Mutating a minibinder against a DUF6922 protein

The starting design is a 71-residue minibinder that lays its second and third helices against a mostly helical patch of its target, a DUF6922 domain-containing protein from the Parcubacteria group.

Target sequence: MKRKTMVSKKQLPEIFRPFLWWAKWGDLDVEVDKEDIIVSAVNEGSLSHWRWLIGMYGKDTIRKVLENRLASEFHPESRSLAKAIFSLSGFRHARESIH

Starting design: SEEKLKELREFYDEKLEEYEDKLKEAKEKGDKKEIKKVLEQIKILKAFFAYLARKDLVDEDDIEEFKKWIN

Predicted starting complex, target first:
Amino acid sequence: MKRKTMVSKKQLPEIFRPFLWWAKWGDLDVEVDKEDIIVSAVNEGSLSHWRWLIGMYGKDTIRKVLENRLASEFHPESRSLAKAIFSLSGFRHARESIH
Amino acid sequence: SEEKLKELREFYDEKLEEYEDKLKEAKEKGDKKEIKKVLEQIKILKAFFAYLARKDLVDEDDIEEFKKWIN
């Protein structure tokens, strides 16, 4: 007897597929893979991708995800636009720890 | 494409000129609240343009979204 998953899942639009090379497309889950989807789209996505992210996750969720990521994970232009759109306090630094 | 990058730049240049005129007017009136607002609009406009201009393949959807975000 198969156990049913409890949630009907929204599927990522196919326009995301080209820059999510790191994942098996059929296995992507918009909630489980949320952070990786956000990071990838902010770096490589068109503005349509950015708008979809906001509609799917909300600005507050995206801000929290990005604020916990290293600045070095992003192109400079991605960091600047993300700060402007999501009102980030900042990204984490690439060499955060010398402890 | 090259044509879409030119269209992007033309919209950016037109919008930037509009904001710079508003900033000049606000400065002449001494309207500090408007000055801050317009400076923020210019920062946002420049951030969108820099992001899109980095892409080799600016397309029509990018132009439409840029206009939606800015307008």

Every structure and binding verdict here comes from computation rather than experiment.

On binder helix 2, A47, F48 and L52 cover a hydrophobic surface formed by target L47, L81 and I85, while binder Y51 and R54 hydrogen-bond to the target backbone. On helix 3, E65 pairs with target R51, and W69 rests against target R51, I54 and I85. Mutations are always in the binder, and each mutant is made from and compared with the parent, the best design so far.

1. Q: F48 on helix 2 contacts target L47, L81 and I85, and K68 on helix 3 grazes target R51. Are F48M and K68E good or bad for predicted binding? A: Good, and this mutant becomes the parent. M48 keeps target L47 and L81, E68 still only grazes target R51, and binder K43 gains target A84. A flexible methionine may fit better, or glutamate may suit the nearby positive charge, but neither mutation is tested alone.

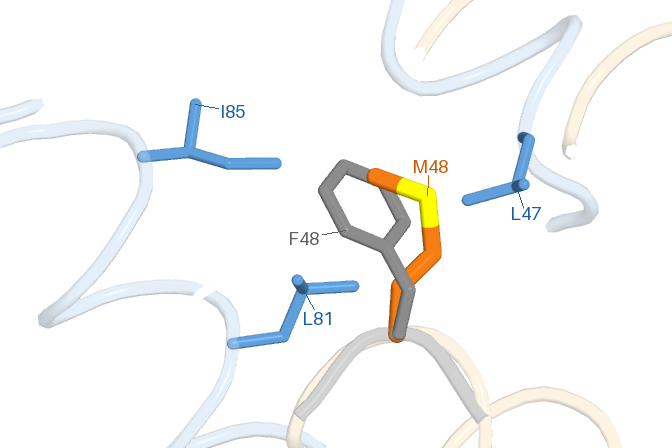
F48M beside target L47, L81 and I85, with the old side chain gray, the new one orange and target residues blue. Each close-up shows one of several predicted models, with close polar atoms joined by dashes; the description keeps to bonds found in a majority of the models.

2. Q: Y51 on helix 2 hydrogen-bonds to target W50 and the backbone of target A41, V42 and G45, while E65 bonds to target S48 and R51. How do Y51M and E65T affect binding? A: Very unfavourably: predicted binding suffers greatly. M51 lies against target S46, L47, W50 and L81 without hydrogen bonds, and T65 trades the salt bridge for a hydrogen bond. Packing apparently cannot replace the lost polar links.

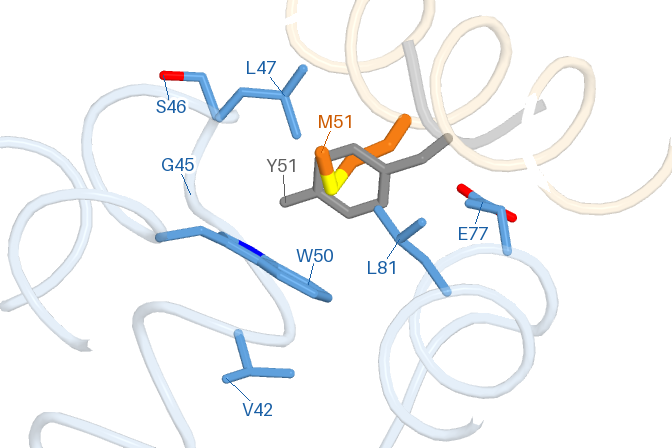
Y51M among target V42, G45, L47, W50 and L81.

3. Q: K43 on helix 2 leans on target A84, and E68 brushes target R51. What do K43N and E68I do to affinity? A: They have no discernible effect on predicted affinity, and the parent stays. N43 hardly reaches target A84 and I68 has no lasting contact, which suggests that both positions are peripheral.

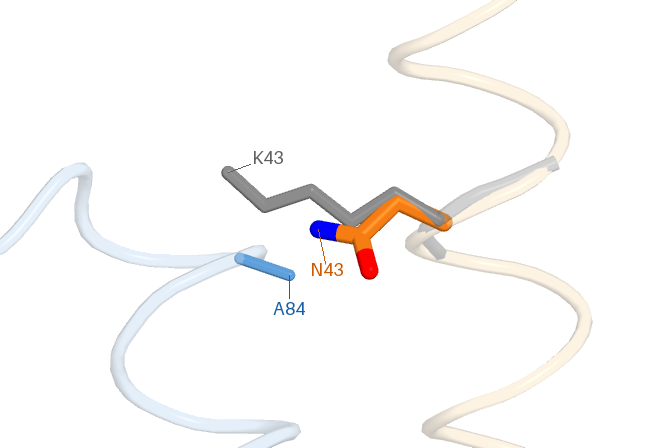
K43N next to target A84.

4. Q: On helix 2, I44 lightly touches target L81 and A84, and L52 sits against target L47. Are I44V and L52K good or bad for predicted binding? A: Very bad. The mutant cannot be placed reliably on the target, so contacts offer no explanation. Putting a charge against hydrophobic target L47 is one plausible cost.

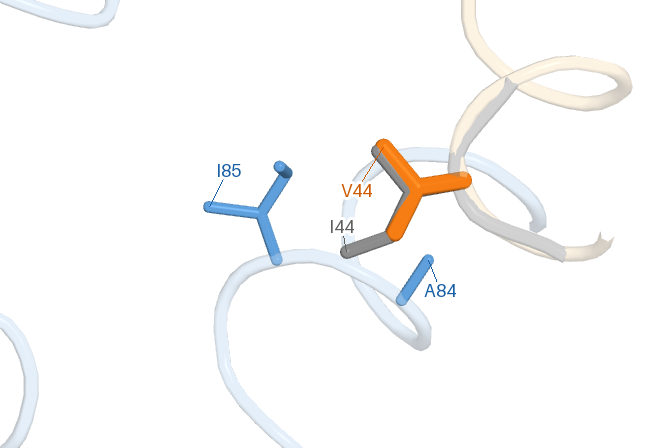
I44V with target A84 and I85.

5. Q: Y51 nestles against target W50, S78 and L81 while bonding to the backbone, and E65 pairs with target R51. What is the effect of Y51T and E65Q? A: Unfavourable: modelled binding falls steeply. T51 only skims target E77, S78 and L81, and Q65 hydrogen-bonds to target R51 without a salt bridge. Threonine is probably too short for the tyrosine's site, and glutamine lacks the complementary charge.

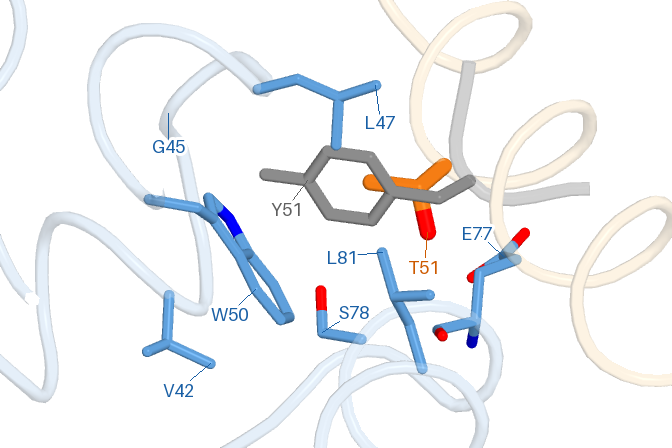
Y51T facing target V42, G45, W50, S78 and L81.

6. Q: M48 covers target L47 and L81, and E65 meets target L47, S48 and R51. How does affinity respond to M48N and E65V? A: Predicted affinity decreases sharply. N48 retains only target L81, and V65 only target L47. The likely trouble is a double mismatch, with a polar amide on a greasy surface and a hydrocarbon beside polar partners.

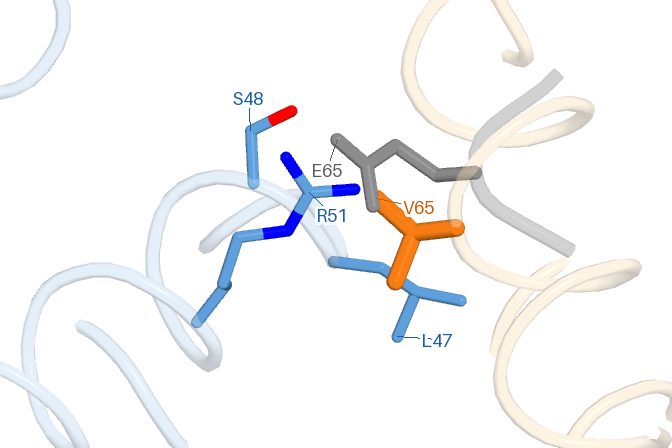
E65V beside target L47, S48 and R51.

7. Q: Y51 bonds to target W50 and nearby backbone, and E65 to target S48 and R51. Good or bad for predicted binding: Y51W with E65S? A: Bad, by a wide margin. W51 contacts target S46, L47, E77 and L81 but forms no hydrogen bonds. S65 bonds to target S48 without reaching target R51, and binder R54 loses target N43 and H75. The bulkier ring may unsettle helix 2, adding to the loss of the salt bridge.

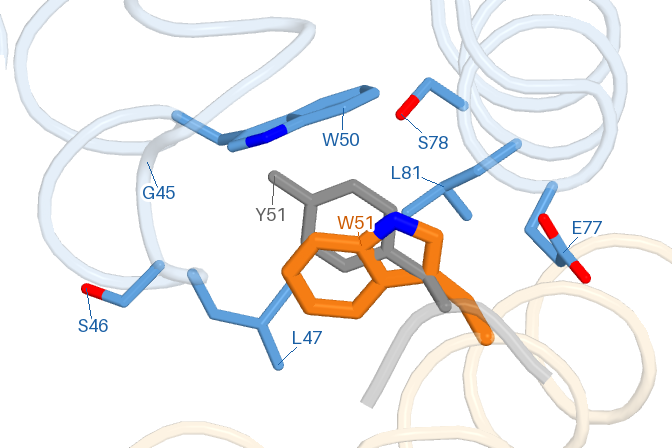
Y51W among target S46, L47, W50, E77 and L81.

8. Q: A47 on helix 2 tucks against target S80 and L81, while E65 pairs with target R51 and E68 grazes it. How do A47D, E65K and E68N affect binding? A: Unfavourably: computed binding suffers severely. No dependable bound arrangement emerges. Aspartate may be hard to bury against target L81, and lysine may repel target R51.

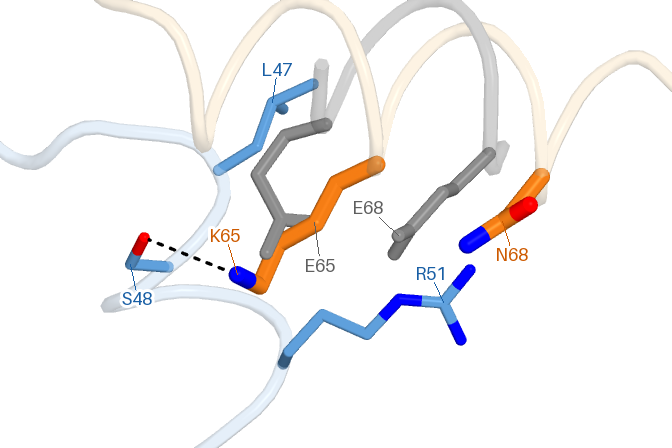
E65K and E68N with target L47, S48 and R51.

9. Q: M48 rests on target L47 and L81, R54 engages target N43, H75 and E77, and E68 brushes target R51. What do M48R, R54M and E68T do to affinity? A: Expected affinity decreases greatly. The placement is too uncertain to read contacts from, but charge has plausibly been added where the target is hydrophobic and removed where target E77 welcomes it.

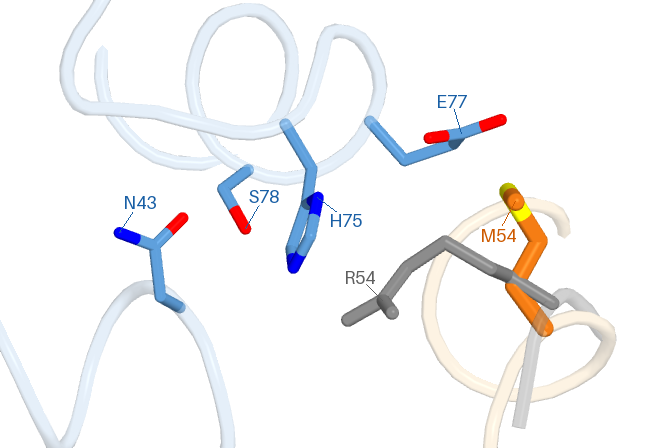
R54M, laid onto the earlier design's pose, with target N43, H75, E77 and S78.

10. Q: Y51 reaches the backbone of target A41, V42 and G45, and F66 on helix 3 just touches target L47. Are Y51N and F66I good or bad for predicted binding? A: Very bad. There is no trustworthy model of the complex to explain why. Asparagine can form hydrogen bonds, but probably lacks the reach and packing surface of tyrosine.

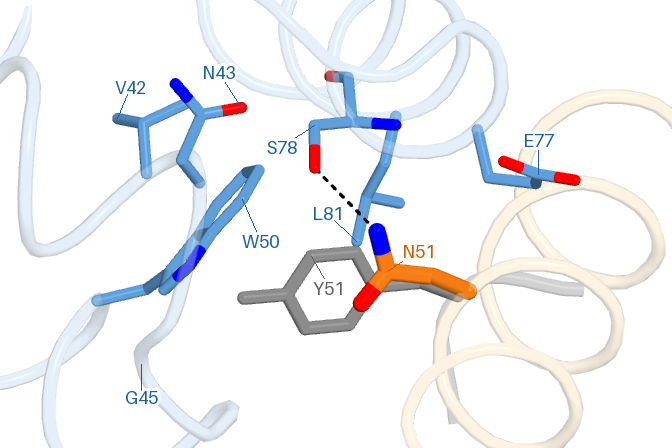
Y51N near target V42, G45, W50 and L81.

11. Q: A50 on helix 2 skims target E77, Y51 bonds to target W50 and the backbone, and E65 pairs with target R51. What is the effect of A50R, Y51F and E65Q? A: Unfavourable: predicted binding is far weaker. R50 still only skims target E77, and Q65 forms no salt bridge. F51 keeps most of the ring's packing but none of the hydrogen bonds. This points to the tyrosine hydroxyl, although the other mutations may share the blame.

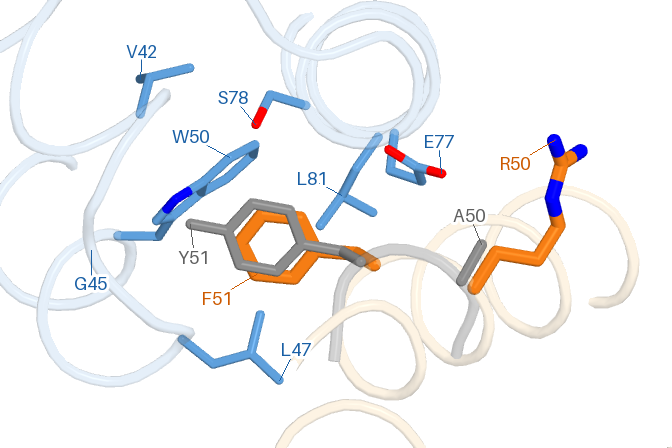
Y51F and A50R with target V42, G45, W50, E77 and L81.

12. Q: Y51 bonds to the backbone of target A41, V42 and G45, K55 on helix 2 grazes target loop residues G45 and S46, and F66 brushes target L47. How does affinity respond to Y51I, K55H and F66I? A: Predicted affinity decreases. I51 contacts target S46, W50, E77 and L81 without hydrogen bonds, H55 bonds to the backbone of target G45, and I66 settles on target L47. These gains seem insufficient to make up for the tyrosine.

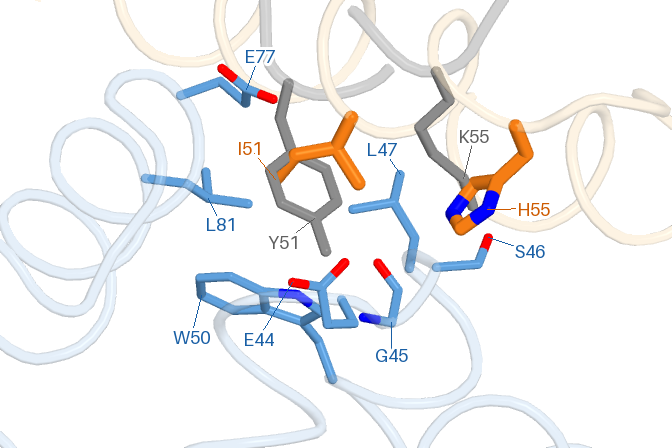
Y51I and K55H beside target G45, S46, W50, E77 and L81.

13. Q: Y51 both contacts and hydrogen-bonds to target G45 and W50, while K55 scarcely reaches target G45 and S46. Good or bad for predicted binding: Y51M with K55R? A: Bad. M51 again offers packing alone, and R55 makes only glancing contact with target E44 and G45. The loss is smaller than in mutant 2, perhaps because binder E65 is retained.

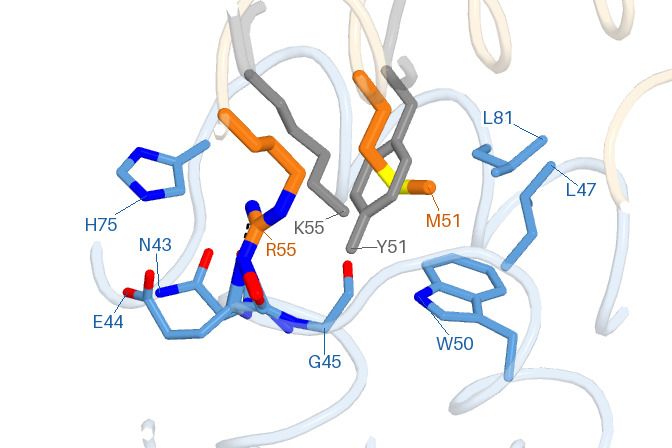
Y51M and K55R with target E44, G45, L47, W50 and L81.

14. Q: Y51 bonds to target A41, V42, G45 and W50, and R54 bonds to target N43 and pairs with target E77. How do Y51H and R54Q affect binding? A: Unfavourably: modelled binding suffers. H51 hydrogen-bonds to target S78 and the G45 backbone, while Q54 merely rests against target E77. Histidine appears to be a partial stand-in for tyrosine, and the missing salt bridge probably costs something too.

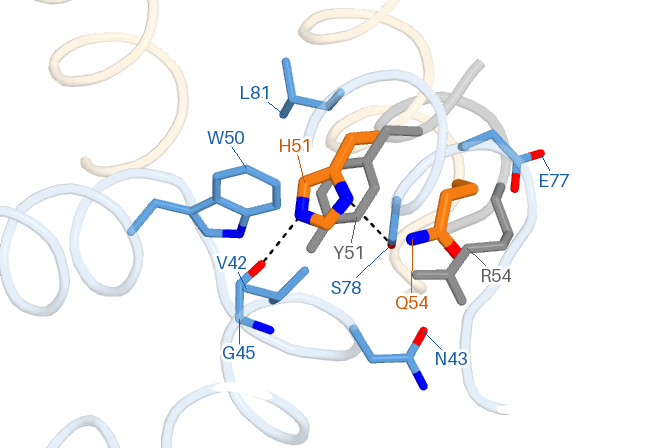
Y51H and R54Q among target N43, G45, W50, E77 and S78.

15. Q: A50 grazes target E77, R54 engages target N43, H75 and E77, and K55 brushes target G45 and S46. What do A50G, R54K and K55R do to affinity? A: Predicted affinity increases, and this mutant becomes the parent. R55 hydrogen-bonds to target H75 and the N43 backbone, and forms salt bridges with target E44 and E77. K54 leans on target E77, G50 hardly touches it, and binder L57 gains target S46. R55 makes no such network in mutant 13, which has R54 and M51, so its value probably depends on its neighbours, perhaps on R54 vacating the site.

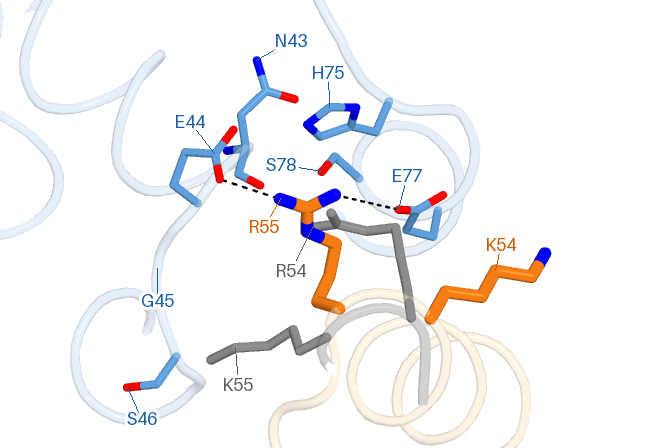
K55R and R54K facing target N43, E44, H75 and E77.

16. Q: Y51 bonds to target V42, G45 and W50, while on helix 3 D62 skims target S46 and F66 now rests on target L47. Are Y51H, D62S and F66K good or bad for predicted binding? A: Very bad. H51 bonds to target G45 and S78 but loses target V42 and W50, and S62 has no stable contact. K66 lies against target L47, which binder E65 no longer covers. A smaller ring and a charge beside leucine may both contribute.

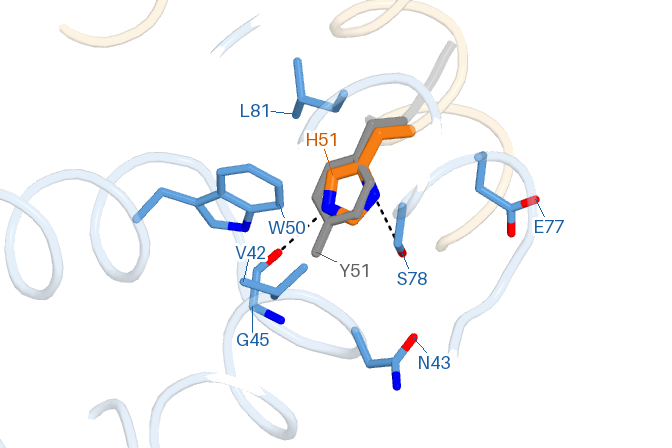
Y51H with target V42, G45, W50, S78 and L81.

17. Q: Y51 bonds to target V42, G45 and W50, R55 bridges target E44 and E77, and L57 in a binder loop contacts target S46. What is the effect of Y51F, R55K and L57N? A: Unfavourable: predicted binding suffers heavily. F51 packs without hydrogen bonds, K55 only grazes target S46, and N57 holds no steady contact. Keeping a ring and a positive charge is apparently not enough without the hydroxyl and arginine's branched set of hydrogen-bond donors.

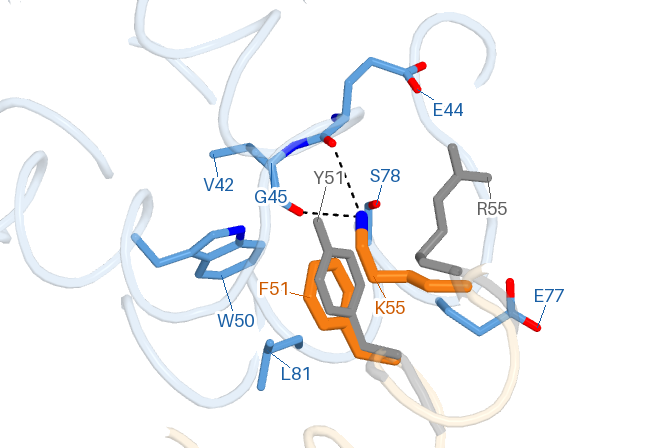
Y51F and R55K beside target V42, E44, G45, W50 and E77.

The best design overall is mutant 15, which carries F48M, A50G, R54K, K55R and K68E. It is predicted to bind far better than the starting design, and its interface is modelled with confidence.

Final design: SEEKLKELREFYDEKLEEYEDKLKEAKEKGDKKEIKKVLEQIKILKAMFGYLAKRDLVDEDDIEEFKEWIN

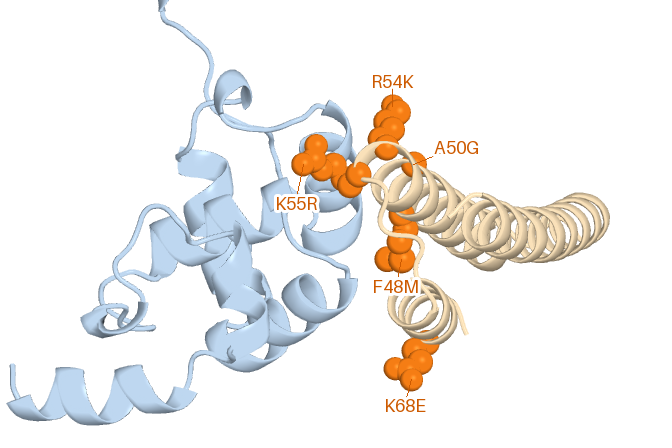
The whole final complex, with the target pale blue, the binder pale orange and side chains that differ from the start as orange spheres.

The predictions favour a tyrosine at binder position 51, its ring against target W50, S78 and L81 and its hydroxyl available to target W50 and the V42 and G45 backbone. Every mutant that replaces it fares worse, although each also carries other mutations. They also favour complementary charges on either side: glutamate at 65 for target R51, and arginine at 55, in the company of G50 and K54, for target E44 and E77.

Around these polar anchors, the favoured binder covers target L47, L81 and I85 with nonpolar side chains: a small A47, along with M48, L52, F66 and W69. Binder positions 43 and 68 appear tolerant. The changes to avoid, on these predictions, are putting charged or polar groups on the hydrophobic patch, removing the negative charge at 65, and giving up the hydrogen bonds of Y51 or R55 for side chains that merely resemble them.